The target is a bacterial pyridoxamine 5'-phosphate oxidase N-terminal domain-containing protein.

Target sequence: MANKESLLAYLKSQNLMSLATYGEAPANCAVYFAVDGDFSFYFISEPDSEHCTNIAKNPRVACVIADSHQVVSTKKIGAQIKGTVEDVTMLEQFDAIINLWNSTNPGMEAIISINNFRNKILKSRAYKIRPTTIKFFNEELYGEEGFELFPFEQPK

Starting minibinder sequence: SLTPEEKAERMSELEEEKAELEKQRAKKQAELAEKIKQIQEAMKRLQSDDGSDREAIRKEIEELVRQLMIIFMIIHNIGNNIARVEELMKENQ

Predicted structure:
């Protein structure tokens, strides 16, 4: 319980992930995300992007959240996620996702707005990553090179 | 371990680095604001168009938004670097 709470606190402190996708070929990109209390991750992207076209062919993804700096004396922390992606651009659900995303990633509100999506000015869509597992590395919590694997409910 | 004089020199270096990063962030924030303005003007043209130029205007908006996301990412990276420098300043206290 306390360790899962620590995982959520870490994830909520972050807003950028490396997203690995596979359709015809593997691809990797960076996406800005927001996480909710159920460990779902949300990002906004153009459906014509390489990662979104891959997701349409194969919804299975892997993600890494980690500090890009390598400092030997600091205790390492990060997360490796496996999960599946779905397009969640339904108006009611989309409003809450946009609000969460903007609160996590401030500065884009004039463009990434409910009205711009509702009026179809932006072609972007919202995507939800539902985790199947999260491997949480936290040397402060688990010791040198230590981690815990958190399973999540399997997608249908 | 650092002497008081070495800590003072390190603090001065960290403050100078933070000031340069803040200057770079302010420059990129101004670029972000200008890009937002460009997108908003293109959106106004899209709403007032009677259909003859709509696809061209949409492609213009798509390119401008792509450019905006790059600027946003640069600002994010500078912010991370500022946060790192601030952490080092706390440790040096």
């Amino acid at each position: 319980m306390a360790n899962k709470e620590s995982l959520l606190a870490y994830l909520k402190s972050q807003n950028l992930m490396s997203l690995a996708t596979y359709g015809e070929a593997p691809a990797n990109c960076a996406v800005y995300f927001a996480v909710d209390g159920d460990f779902s991750f949300y990002f906004i992207s153009e459906p014509d992007s390489e990662h979104c076209t891959n997701i349409a062919k194969n919804p299975r993804v892997a993600c890494v959240i980690a500090d890009s700096h390598q400092v030997v004396s600091t205790k390492k922390i990060g997360a490796q996620i496996k999960g599946t992606v779905e397009d969640v651009t339904m108006l009611e659900q989309f409003d809450a996702i946009i609000n969460l995303w903007n609160s996590t990633n401030p500065g884009m509100e004039a463009i990434i707005s409910i009205n711009n999506f509702r009026n179809k000015i932006l072609k972007s869509r919202a995507y939800k990553i539902r985790p199947t597992t999260i491997k949480f590395f936290n040397e402060e919590l688990y010791g040198e090179e230590g981690f815990e694997l958190f399973p999540f409910e399997q997608p249908k | 371990s650092l002497t008081p004089e070495e800590k003072a020199e390190r603090m001065s270096e960290l403050e100078e680095e933070k000031a340069e990063l803040e200057k770079q962030r302010a420059k990129k924030q101004a670029e972000l604001a200008e890009k937002i303005k460009q997108i908003q003007e293109a959106m106004k043209r899209l709403q007032s168009d009677d259909g003859s130029d709509r696809e061209a205007i949409r492609k213009e908006i798509e390119e401008l938004v792509r450019q905006l996301m790059i600027i946003f990412m640069i600002i994010h990276n500078i912010g991370n670097n500022i946060a790192r420098v601030e952490e080092l300043m706390k440790e040096n206290q």

All structures and outcomes here come from computation rather than experiment.

Is a gain, a loss or no change predicted from the binder edit M73V? A loss. M73, on the binder's second helix, rests against the target's Y32, and with valine there the binder has no reliably modelled placement. Valine is shorter and branches near the backbone, so it may fit the ring less well. The starting sequence remains the working design.

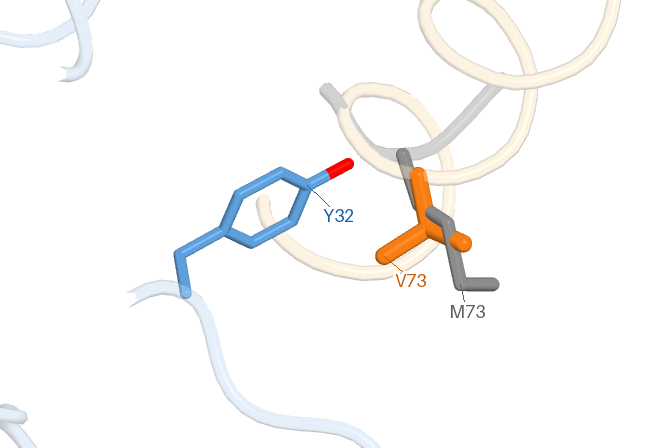
M73V beside target Y32, with the old side chain in gray, the new one in orange and the target in blue. Only one of the repeated predictions is pictured each time, with dashes for its possible hydrogen bonds; a bond that most other predictions lack is treated as absent in the text.

How is the E63R variant expected to fare against the working design? Far better, and the edit is carried forward. Neither glutamate nor arginine at this second-helix position keeps a steady contact with the target, so the contacts do not explain the result. Replacing a negative charge with a positive one might alter longer-range electrostatics or the helix itself.

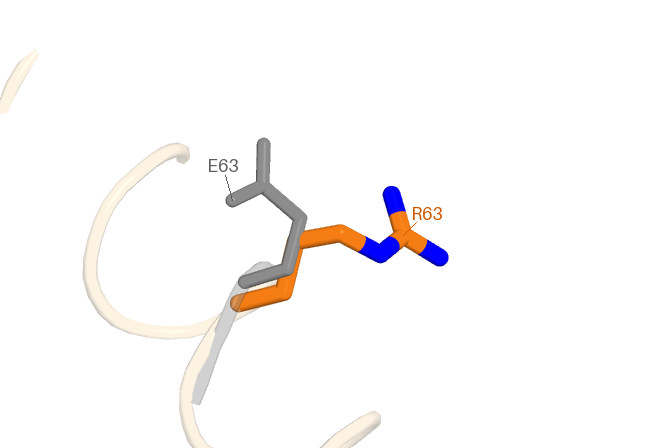
E63R, with no target residue near enough to be drawn.

Should the N81L variant bind worse than the working design? Yes, it is predicted to bind far worse. N81, on the second helix, only grazes the target's H69, and the leucine variant cannot be placed with confidence. A polar amide may suit this spot better than a greasy side chain, though so faint a contact hardly accounts for the size of the loss.

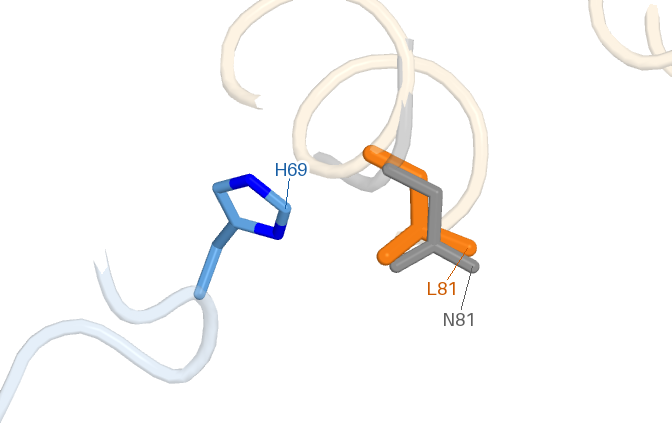
N81L near target H69, with the variant laid onto the earlier design's pose.

Does R58K bring a gain, a loss or no change? A predicted gain, so K58 joins the working design. In the starting complex, R58 on the second helix hydrogen-bonds to the backbone of target K120, but with E63R in place it has no steady contact. Lysine keeps the charge and just brushes K120, while binder R66 now lies near the similarly charged target K123. Neither change clearly explains the improvement.

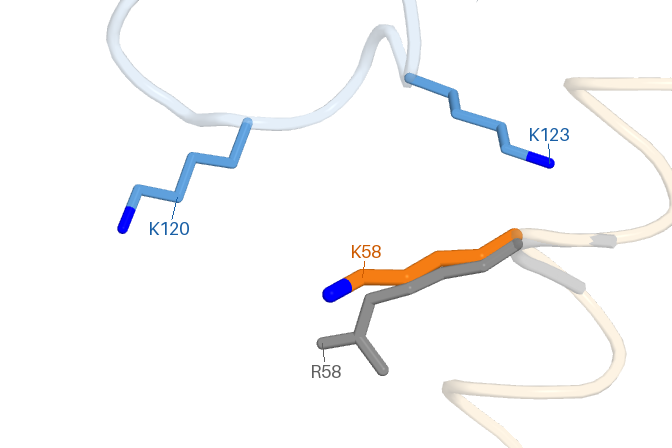
R58K with target K120 and K123.

How does M73V fare when made on the present working design? Far worse, by prediction. Valine still meets target Y32, but binder R66 no longer lies against target E46, and binder H76 loses both its contact with target L16 and its hydrogen bond to Y32. This suggests that keeping a short side chain on Y32 shifts the helix at its neighbours' expense.

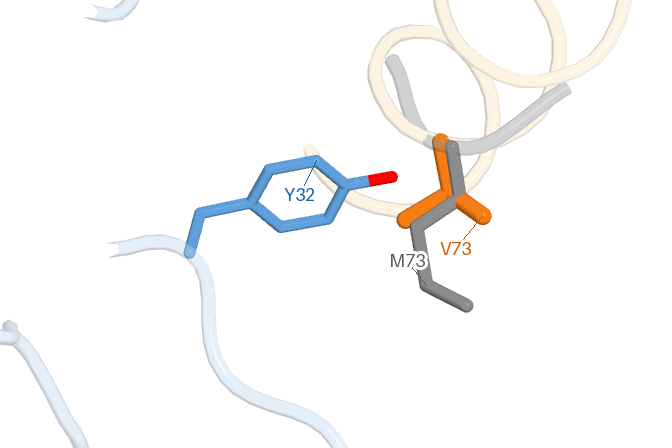
M73V and target Y32.

Would you expect R66F to weaken binding? Yes, the computed loss is large. R66, on the second helix, lies along target E46 and forms a salt bridge with it, despite the nearby positive charge of target K123. Phenylalanine removes that possible repulsion but cannot pair with a carboxylate, and no dependable pose emerges. The salt bridge appears to be worth more than the repulsion costs.

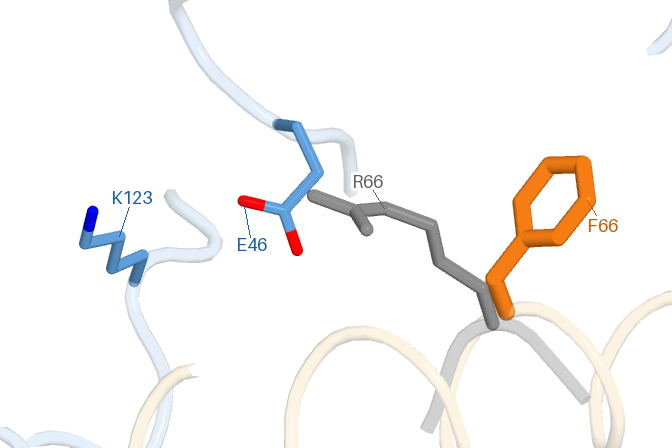
R66F with target E46 and K123.

Gain, loss or no change from I39V/L68F? A large predicted loss. I39 on the binder's first helix and L68 on its second both press on target I111, and L68 also meets target M108. The variant's placement is uncertain. Shrinking one side chain while enlarging the other may spoil a snug hydrophobic cluster, but this trial cannot apportion the blame.

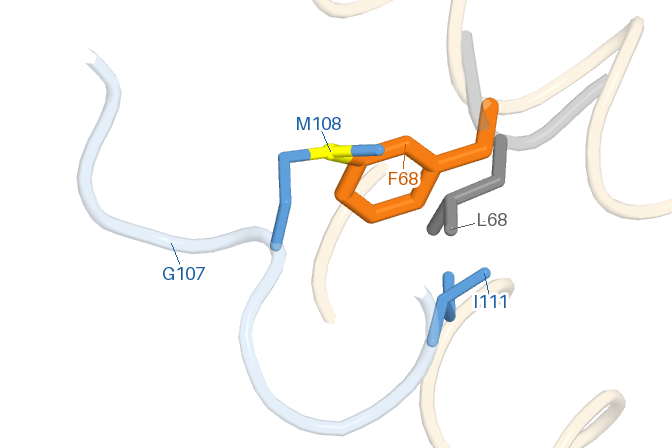
L68F with target G107, M108 and I111.

How does S12A/M43I compare with the working design? It is predicted to fare better, and both edits are kept. Both lie on the first helix. Position 12 has no lasting target contact as serine or alanine, while position 43 sits against target I121 as either methionine or isoleucine. Alanine generally favors helices, and isoleucine offers a less flexible hydrophobic surface, so either edit could contribute.

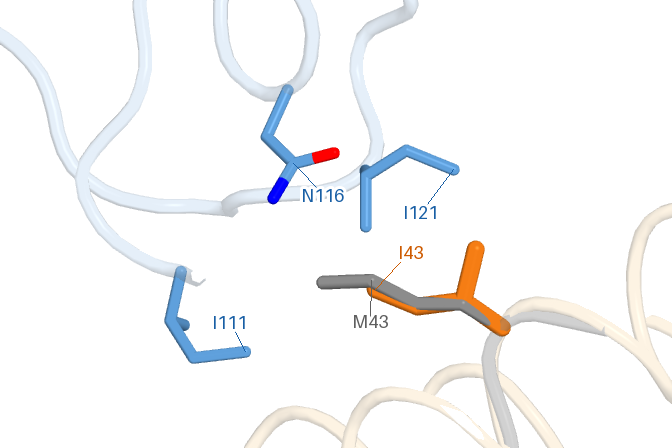
M43I with target I111, N116 and I121.

Should the F72I variant be expected to bind worse than the working design? Yes, far worse. F72, on the second helix, touches target Y32, N105 and M108, linking a strand to a loop. The isoleucine variant finds no convincing pose. Isoleucine is hydrophobic too, so the likely missing ingredient is the reach and flat face of the aromatic ring.

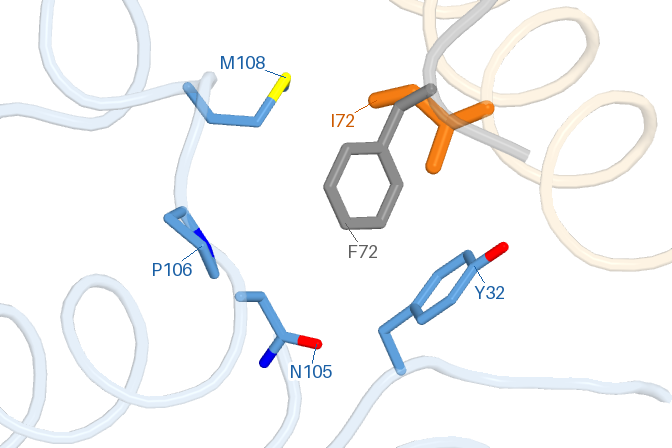
F72I among target Y32, N105, P106 and M108.

Is L32T a gain, a loss or neither? A large loss is predicted. L32, on the first helix, makes only glancing contact with target G107, yet with threonine the complex is no longer modelled reliably. That contact explains little. Threonine is more polar and less suited to helices, so the damage may lie in the binder's own structure.

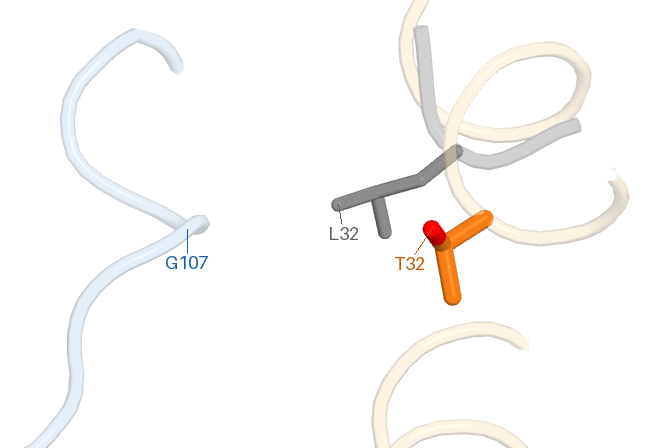
L32T near target G107.

How would you expect H76I to fare against the working design? It is computed to fare worse. H76, on the second helix, hydrogen-bonds to target N15 and Y32 and nestles against L16 and Y32. Isoleucine retains only the packing against Y32. Its side chain cannot form hydrogen bonds, which probably matters at a site offering both polar partners and nonpolar surface.

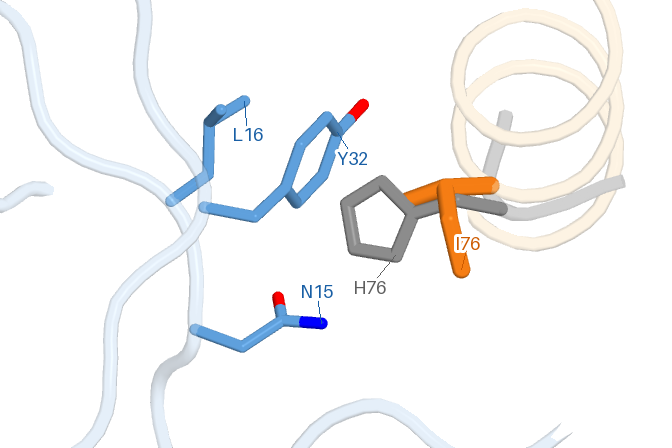
H76I with target N15, L16 and Y32.

Is the I43Y variant likely to bind worse than the working design? Yes, far worse in the prediction. Binder I43 leans on target I121, whereas the tyrosine variant has no trustworthy placement. Since methionine and isoleucine both fit here, the bulky ring and its polar hydroxyl are plausibly more than this aliphatic contact can accommodate.

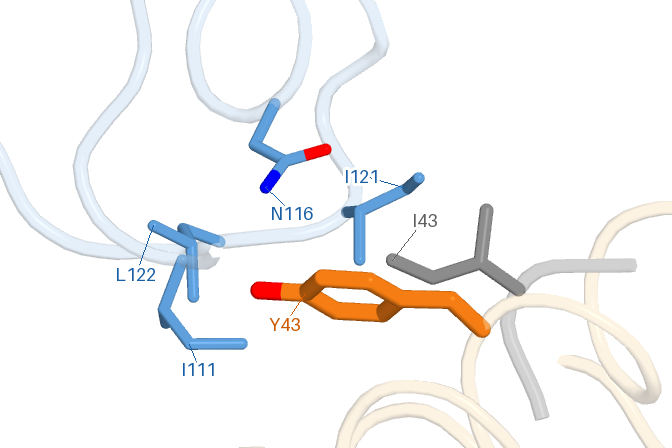
I43Y with target I111, N116, I121 and L122.

Gain, loss or no change from M73Q? Essentially no predicted change, and the working design keeps methionine. Glutamine lies against target Y32 as methionine does, although the salt bridge between binder E62 and target K123 disappears. Taken with the valine trials, this suggests that a long, flexible side chain matters more at position 73 than a strictly nonpolar one.

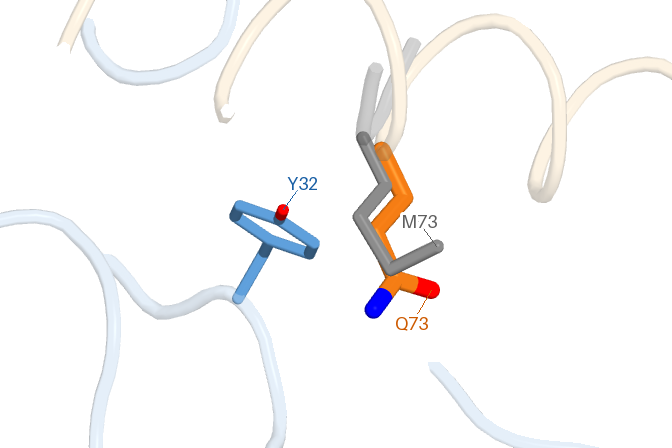
M73Q beside target Y32.

How does the R66T variant measure up to the working design? It is predicted to fare worse. Arginine's packing and salt bridge with target E46 are gone, and the short, neutral threonine makes no consistent contact in their place. As with phenylalanine, removing the like charge near target K123 does not seem to compensate.

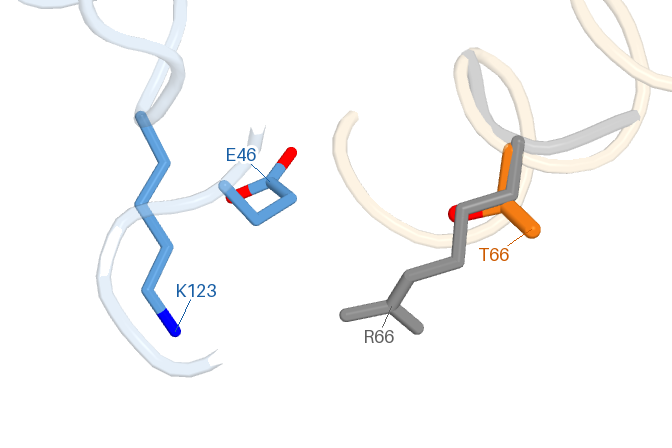
R66T with target E46 and K123.

Should Q40W leave the binder worse off? Yes, its predicted binding is far worse. Q40, on the first helix, skims target A110 and I111, and the tryptophan variant cannot be positioned with any certainty. A large ring may crowd this loop, where neighbouring binder side chains already sit close.

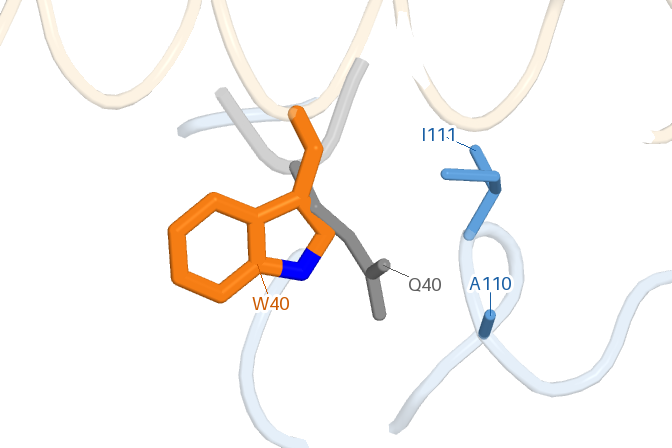
Q40W near target A110 and I111.

The best design overall carries S12A/M43I/R58K/E63R. It is predicted to bind far better than the start, with a confidently modelled interface.

Final sequence: SLTPEEKAERMAELEEEKAELEKQRAKKQAELAEKIKQIQEAIKRLQSDDGSDREAIKKEIERLVRQLMIIFMIIHNIGNNIARVEELMKENQ

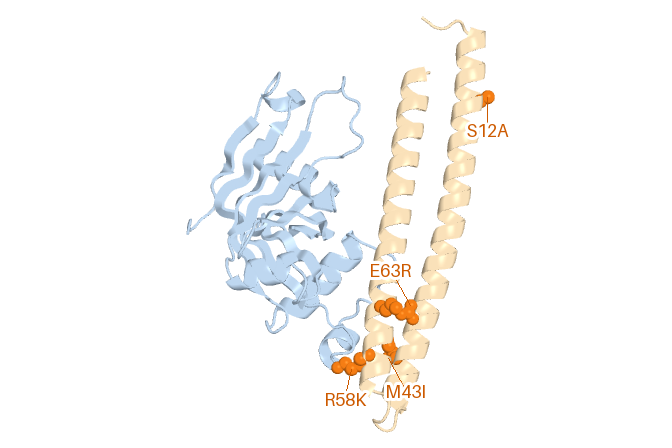
The whole final complex, with the target in pale blue, the binder in pale orange and the side chains that differ from the start as orange spheres.

Against this target, the predictions favor a binder that covers the target's hydrophobic loop residues with medium-sized nonpolar side chains. Binder I36, I39 and L68 meet target I111, binder L68 and M69 meet target M108, and binder I43 and I61 meet target I121. Around target Y32, they favor an aromatic ring at binder position 72, a long, flexible methionine or glutamine at 73, and a histidine at 76 that both packs and hydrogen-bonds. Salt bridges join binder R66 to target E46 and binder E62 to target K123, though the latter seems more dispensable. R63 and K58 are also preferred, as is the pair A12 and I43, for reasons the contacts leave open.

The predictions disfavor short, branched replacements at binder positions 72, 73 and 76, loss of the arginine at 66, bulky aromatics at 40 and 43, and the combination I39V/L68F. They also advise care at positions that hardly reach the target, since L32T and N81L each bring a large computed loss.